# Mutations in a minibinder against a bacterial Roadblock/LAMTOR2 domain-containing protein

A lone phenylalanine stands out among the aliphatic and polar side chains of a mostly helical site on the target, a bacterial Roadblock/LAMTOR2 domain-containing protein.

Target sequence: MLPEALLDRIFQLSPRVRYAAVRVGTQLWVRQREGIANASAAETDRFEELLVNPALLTLVTQRGAIDCGGARCLLVRYGQCFQFVRAWADGHVSVALDPAADVIGLAGQLDGLLEGMAS

Starting minibinder, 94 residues: HLSEEERLQKGYDLAMDAQKELKKEFLSGKLSDKEIREAESLYTLAAMAIAYVNQKRAGIDASKMLEFILEHVAKSGVEKNEEFLNKFLEAVNN

Computed backbone of the complex, before any changes:
């Protein structure tokens, strides 16, 4: 599935999705919901997706491979959002959620969506 | 002669400084796609080095983390990873 179509599906899951990114190698597709408060800058989004999130995924993947049955996803609480991060294809998917979201439920829906498309 | 804690702090500072410089270089907007891939690889390596230091400070067996570090460098083919690894190991061991 093309990254833009995946972004469509992600944003359709909930109005609480603030931002989503799909990374494949050094290529990055980013979408941010219009009119959100405290929107992040494009430059810092690229830094997060191309350097920070890959490092975080590497560490949790290493830990999960020891005796936790592998890593599934990361869920990080920042001051202004929850961020879901999961390896997908030759990269990852990152989704910023409003703090009021049903974050655990949405993480399950995101897992199901991404597993269905990776096959 | 540096104490173990001083050596570990030196290694920690090297890794943190590497990440700080990589962030600065990335935000300049001047990196090619190849340089971005190499920066990601070194940024990840520095994160592993920080984890290694934290494990050593906590008295936890850090040998598995060292194995991950060595494997990352060997598989990467990135010259800057080898340069960082040599400096890091020198700092924490000497």
């Amino acid at each position: 599935m093309l990254p833009e179509a995946l972004l469509d599906r992600i944003f359709q899951l909930s109005p609480r999705v603030r931002y989503a990114a799909v990374r494949v190698g050094t290529q990055l597709w980013v979408r941010q919901r219009e009119g959100i408060a405290n929107a992040s800058a494009a430059e810092t989004d690229r830094f997060e997706e191309l350097l920070v999130n890959p490092a975080l995924l590497t560490l949790v993947t290493q830990r999960g491979a020891i005796d936790c049955g592998g890593a599934r996803c990361l869920l990080v609480r920042y001051g202004q959002c929850f961020q879901f991060v999961r390896a997908w294809a030759d990269g990852h998917v990152s989704v910023a959620l409003d703090p009021a979201a049903d974050v655990i439920g949405l993480a399950g829906q995101l897992d199901g969506l991404l597993e269905g498309m990776a096959s | 002669h540096l104490s173990e804690e001083e050596r570990l702090q030196k290694g920690y500072d090297l890794a943190m400084d590497a990440q700080k410089e990589l962030k600065k270089e990335f935000l300049s907007g001047k990196l090619s796609d190849k340089e971005i891939r190499e920066a990601e690889s070194l940024y990840t390596l520095a994160a592993m080095a920080i984890a290694y230091v934290n494990q050593k400070r906590a008295g936890i067996d850090a040998s598995k983390m060292l194995e991950f570090i060595l494997e990352h460098v060997a598989k990467s083919g990135v010259e800057k990873n080898e340069e960082f690894l040599n400096k890091f190991l020198e700092a924490v061991n000497n």

That phenylalanine, target F47, meets binder K23 and F26 from helix 1 and Y43 from helix 2. Elsewhere, binder I36 and R37 rest on the target loop residue T26, and binder F68 in helix 3 reaches target Q62. Each step mutates the best design so far and is compared with it. All structures and binding effects here come from computation, not experiment.

## Step 1: A47F

A47F is predicted to be neutral and is not kept. In binder helix 2, the alanine only grazes target A55 and L59. The phenylalanine packs against both and against target L56, but binder Y43 loses its contact with A55, so gain and loss may cancel.

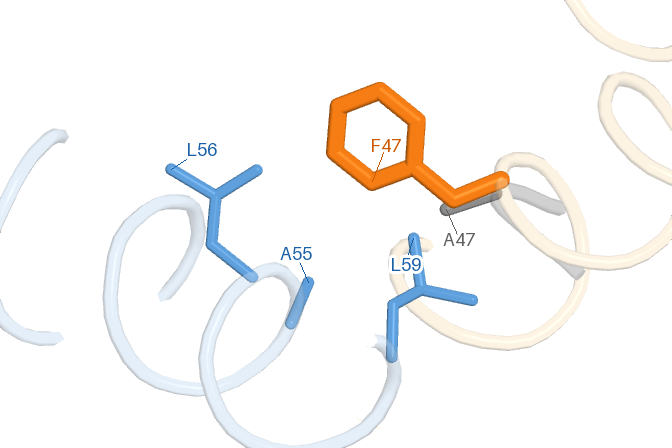
Binder A47F beside target A55, L56 and L59, with the old side chain gray, the new one orange and target residues blue. Here and below, any dashes link polar atoms that lie close in one sampled model; only those that persist from model to model count as bonds in the text.

## Step 2: E40Q

With E40Q, predicted affinity increases, and the mutation is carried forward. The helix 2 glutamate lies against target P54, whereas the glutamine contacts target L50 and L51 and hydrogen-bonds to the L50 backbone. An amide can donate a hydrogen bond to a backbone carbonyl, which a carboxylate cannot. This probably outweighs the accompanying loss of binder R37 packing against target T26.

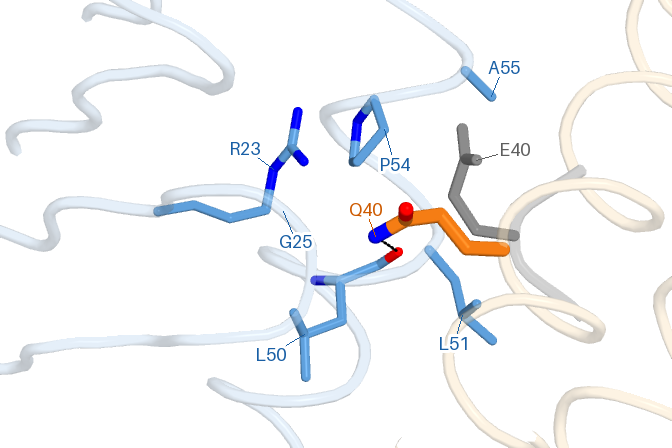
Binder E40Q among target R23, G25, L50, L51, P54 and A55.

## Step 3: Q40L

Q40L is predicted to be strongly deleterious, so glutamine stays. The variant cannot be placed reliably on the target, leaving its contacts unknown. Leucine might suit the hydrophobic target L50 and L51, but it cannot replace the amide's bond to the L50 backbone, a likely reason for the loss.

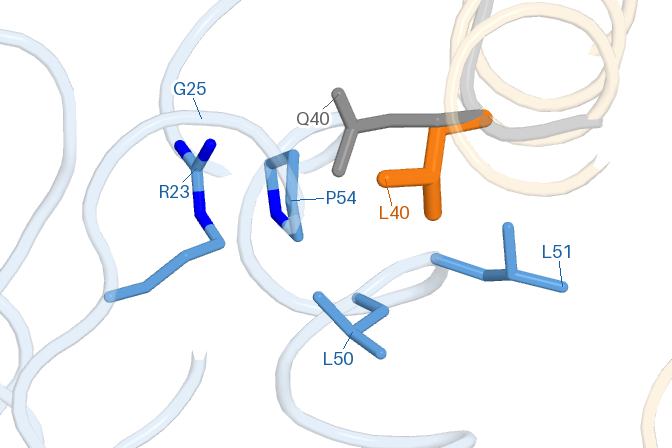
Binder Q40L, superimposed on the earlier design's pose, near target R23, G25, L50, L51 and P54.

## Step 4: L22M+F26L+A51F

L22M+F26L+A51F leaves predicted affinity about the same and is not adopted. In binder helix 1, M22 brushes target L51 as leucine does, while L26 keeps the phenylalanine's contacts with target L50 and L51 but not R46 and F47. In binder helix 2, A51 grazes target L59, but F51 finds no lasting partner. Opposing effects could be hidden in the combination.

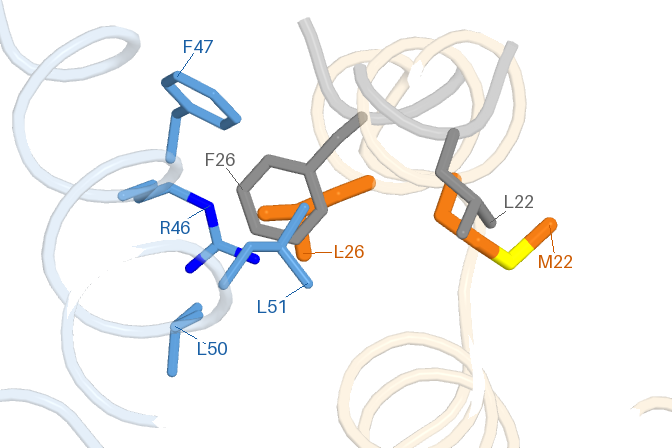
Binder F26L and L22M with target R46, F47, L50 and L51.

## Step 5: L22F+K23M+F68M

L22F+K23M+F68M is far inferior by the score and is discarded. Beforehand, binder L22 lightly touches target L51, K23 lies against target F47, and F68 against target Q62. No dependable bound arrangement emerges for the variant, so the contacts do not reveal which mutation is responsible.

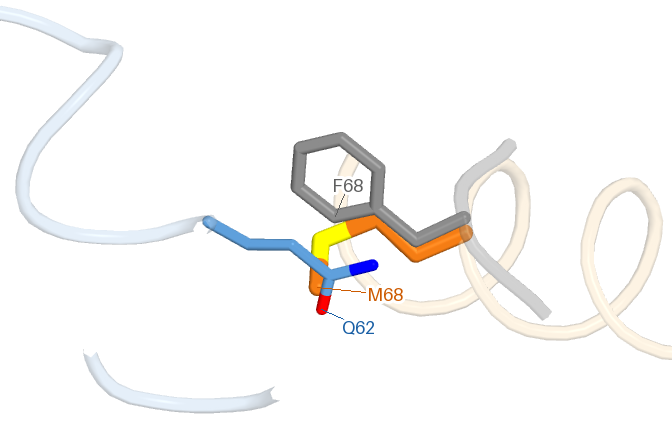
Binder F68M next to target Q62.

## Step 6: M65Q

M65Q is expected to help and joins the best design so far. The helix 3 methionine makes marginal contact with target L59 and Q62, and the glutamine only with Q62. These contacts do not explain the gain, though a polar side chain may be better suited to the interface rim.

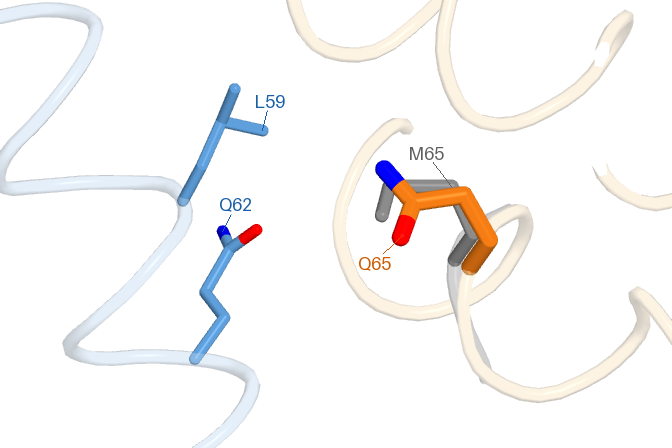
Binder M65Q near target L59 and Q62.

## Step 7: M48Q

By the score, M48Q makes little difference, and methionine stays. In binder helix 2, M48 skims target T58, L59 and Q62, whereas glutamine forms a hydrogen bond with Q62. The new bond may do no more than repay the cost of taking the amides out of water.

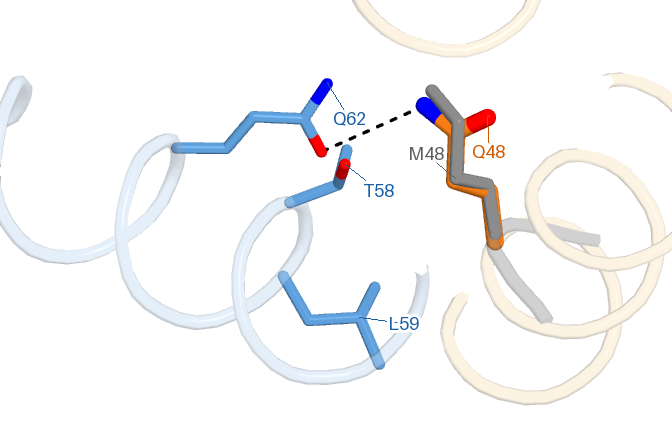
Binder M48Q facing target T58, L59 and Q62.

## Step 8: Q19M+R37E+M48Q

Q19M+R37E+M48Q is predicted to be beneficial, and all three mutations are kept. Binder position 19, in helix 1, has no persistent target contact with either side chain, and position 37 only brushes target T26 before and after. Binder Q48 replaces methionine's light contacts with both a hydrogen bond and packing at target Q62. Since M48Q alone is predicted to be neutral, the gain seems to need at least one companion mutation, but none can be credited individually.

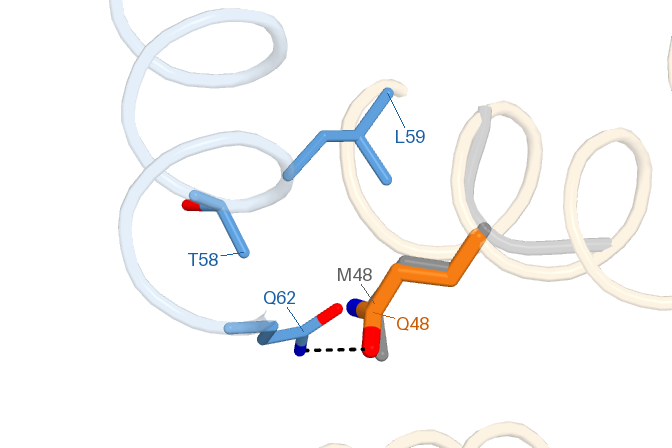
The M48Q mutation of the binder, with target T58, L59 and Q62.

## Step 9: L22E+Y43W+Q48F

Predicted affinity decreases sharply with L22E+Y43W+Q48F, which is rejected. The variant has no trustworthy placement on the target. The mutations put a charge where the binder grazes target L51, enlarge the ring that sits against target F47, L51, V52 and A55, and remove the amide bonded to target Q62. Any of these could contribute.

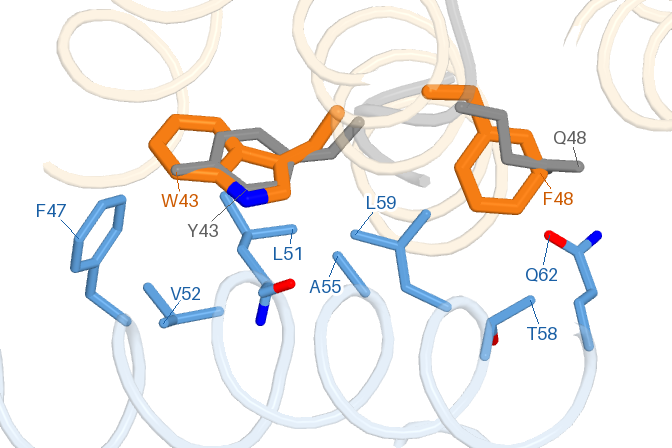
Binder Y43W and Q48F with target F47, L51, V52, A55, T58, L59 and Q62.

## Step 10: Y43R

Y43R is expected to hurt and is dropped. The binder tyrosine covers target F47, L51, V52 and A55, while arginine retains only L51. A flexible, charged chain is probably a poor substitute for a ring on this hydrophobic patch, even though binder F68 gains a contact with target I66.

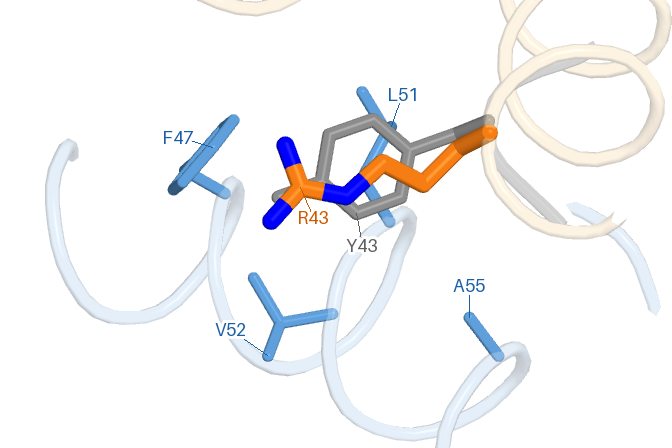
Binder Y43R beside target F47, L51, V52 and A55.

## Step 11: Q40E

The reversion Q40E is inferior by the score, so Q40 remains. In the best design so far, this glutamine hydrogen-bonds to the backbones of target G25 and L50. Glutamate instead forms a salt bridge with target R23 and rests on target P54, while binder E37 takes over from I36 against target T26. The ion pair appears to be worth less here than the backbone bonds.

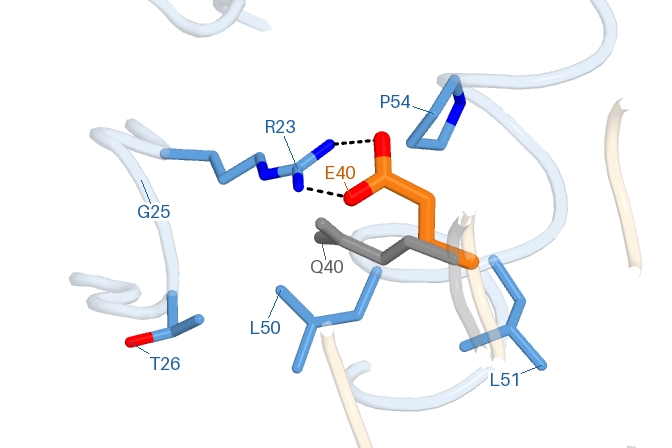
Binder Q40E among target R23, G25, T26, L50, L51 and P54.

## Step 12: I36L+Y43Q+F68M

I36L+Y43Q+F68M is predicted to be highly deleterious and is set aside. Binder L36 and M68 preserve the contacts with target T26 and Q62, respectively. Binder Q43 keeps target L51 but gives up F47, V52 and A55. That makes the missing ring the leading suspect, although this step does not isolate it.

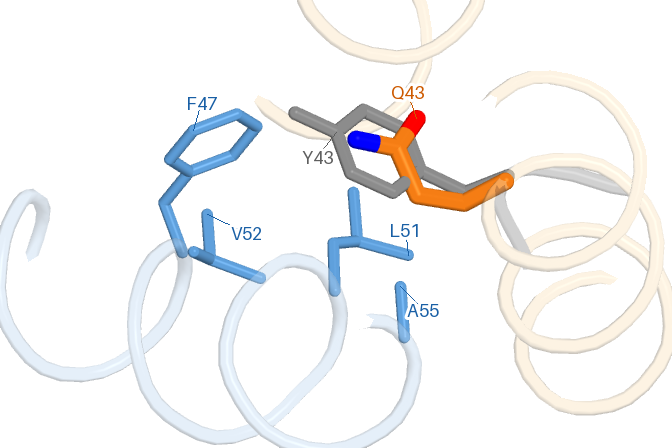
Binder Y43Q with target F47, L51, V52 and A55.

## Step 13: E37T

E37T is expected neither to help nor to hurt, and E37 is retained. Either side chain at this helix 2 position makes only glancing contact with target T26, which suggests that the negative charge contributes little to the interface.

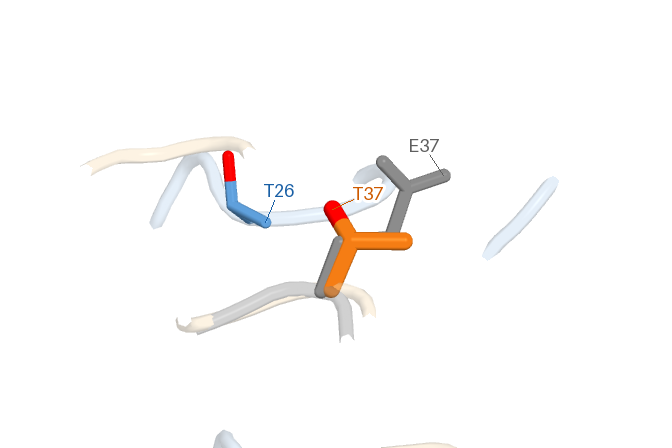
Binder E37T near target T26.

## Step 14: A39G

With A39G, predicted affinity decreases, and alanine stays. Both residues scarcely reach target L51, yet binder F26 loses its packing with target R46 and F47, and binder Q40 its bond to target G25. Glycine favors helices less than alanine does, so it may loosen helix 2 and shift these side chains.

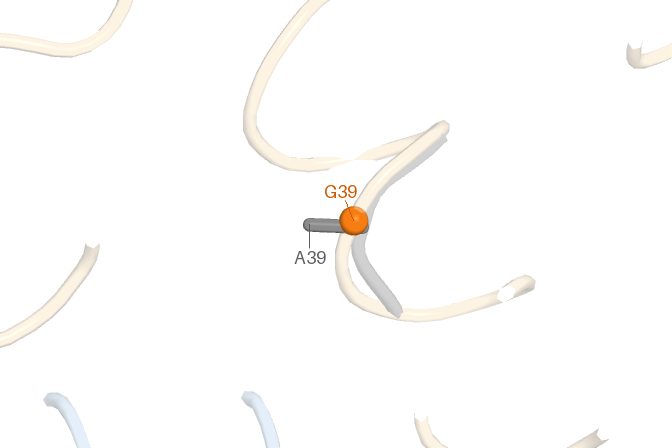
Close-up of A39G in the binder.

## Step 15: L22A

L22A is predicted to be deleterious and is not kept. Leucine and alanine alike make minimal contact with target L51, but binder Q40 again loses its bond to the target G25 backbone. The leucine may therefore act indirectly, supplying bulk that holds binder helices 1 and 2 in place.

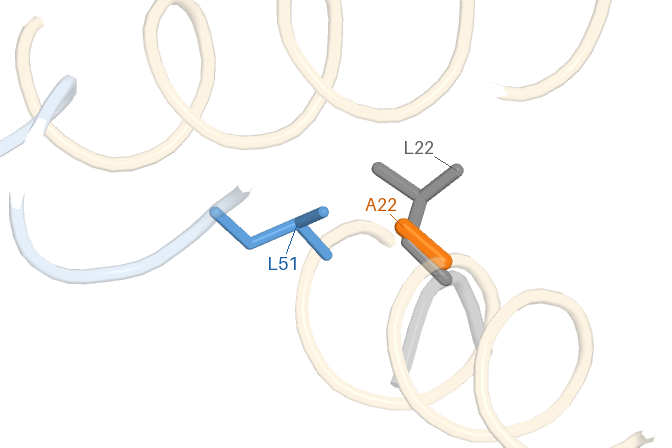
Binder L22A beside target L51.

## Step 16: I36Y+A51R+F68Y

I36Y+A51R+F68Y is expected to hurt greatly and is discarded. Binder I36 packs against target T26, whereas Y36 merely brushes target T26 and R46. Binder E37 gains packing at T26, and Q40 loses its bond to target G25.

Where binder A51 only grazes target L59, R51 packs against it and bonds to its backbone, but comes close to the like charge of target R63. Binder Y68 keeps the packing at target Q62 and adds a bond to its backbone. Disturbed loop contacts or charge repulsion could outweigh the new bonds, but their effects cannot be separated.

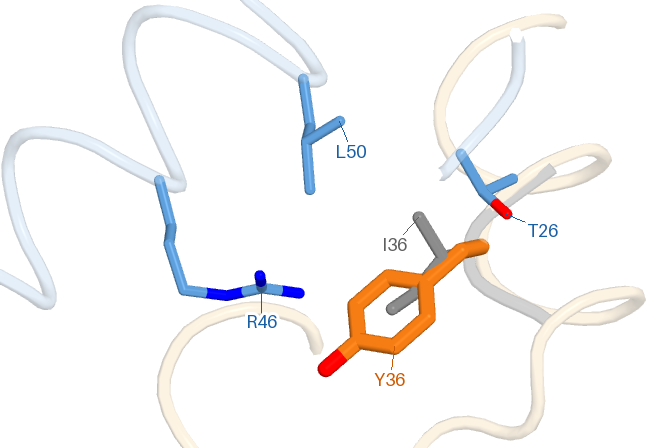
Binder I36Y with target T26, R46 and L50.

## Step 17: F26Y

F26Y brings a large decrease in predicted affinity, so phenylalanine is retained. The original ring contacts target R46, F47, L50 and L51. Tyrosine adds a hydrogen bond to R46 but loses L51. Accommodating the hydroxyl may displace the ring or carry a desolvation cost, although the contacts alone hardly explain the size of the effect.

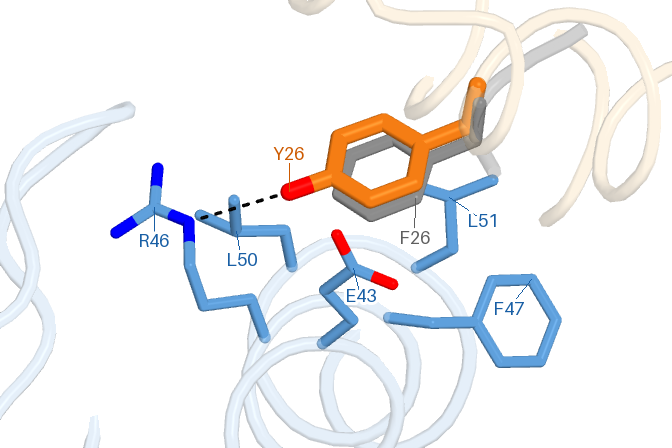
Binder F26Y among target E43, R46, F47, L50 and L51.

## Step 18: I36T

I36T is inferior by the score and is not adopted. Both side chains pack from helix 2 against target T26, so no lost contact accounts for the result. Threonine is smaller and more polar, and presumably buries less hydrophobic surface.

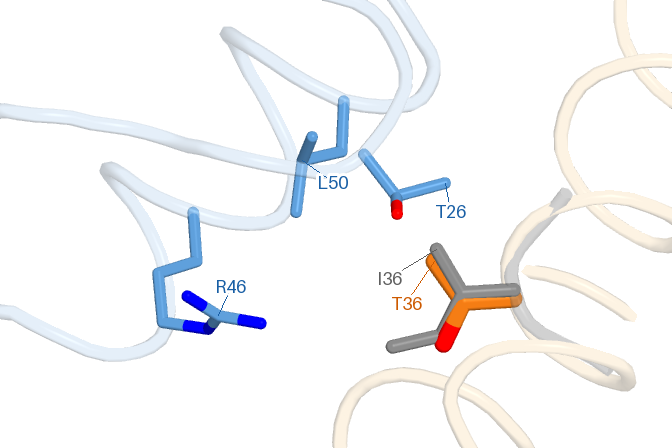
Binder I36T near target T26, R46 and L50.

## Step 19: Y43W

Y43W on its own is predicted to be deleterious, and tyrosine stays. Tryptophan keeps target F47 and L51 and hydrogen-bonds to the L51 backbone, but loses the tyrosine's contacts with target V52 and A55. Aromatic character thus seems insufficient without a ring shaped to fit the patch.

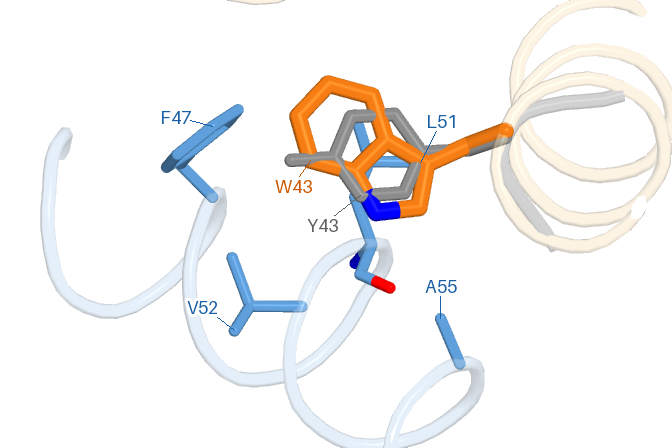
Binder Y43W facing target F47, L51, V52 and A55.

## The resulting design

The best design overall is the one from step 8: HLSEEERLQKGYDLAMDAMKELKKEFLSGKLSDKEIEEAQSLYTLAAQAIAYVNQKRAGIDASKQLEFILEHVAKSGVEKNEEFLNKFLEAVNN

It carries Q19M+R37E+E40Q+M48Q+M65Q and is far superior to the starting design by the score. Its interface is predicted with confidence, and in this model binder Q65 joins Q48 in hydrogen-bonding to target Q62.

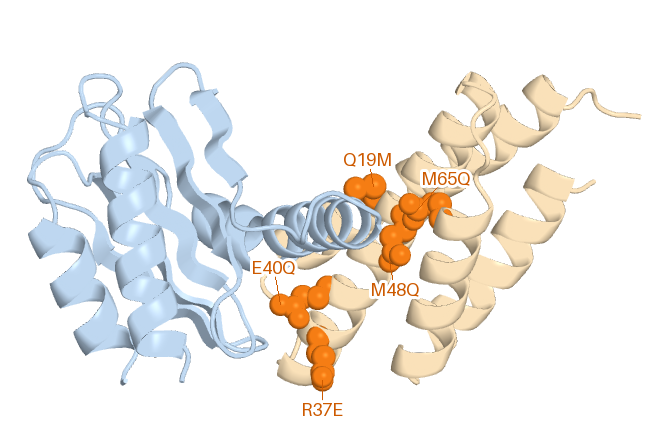
The final complex, with the target pale blue, the binder pale orange and side chains that differ from the start as orange spheres.

## What this target wants from a binder

The predictions favor closely fitted hydrophobic packing around target F47 and L51. At binder position 43, tyrosine is preferred to arginine or tryptophan, apparently because it also reaches target V52 and A55. At binder position 26, phenylalanine is strongly preferred to tyrosine, and leucine is tolerated in one combination, pointing to a need for a nonpolar side chain. Binder K23 on target F47, and T44 on target A55 and T58, extend this surface, though neither is varied alone.

Among polar contacts, the predictions favor glutamine at binder position 40, where it bonds to the target G25 and L50 backbones, over either glutamate or leucine. Nearby, isoleucine at binder position 36 suits target T26 better than threonine does. Around target Q62, the favored design has Q48, Q65 and F68, of which only Q65 shows a predicted benefit by itself.

The predictions argue against trimming binder L22 or A39, which seem to support the interface while hardly touching the target. They also disfavor giving up fitted packing or backbone bonds for a new hydrogen bond or salt bridge, as happens with F26Y, Y43W and Q40E.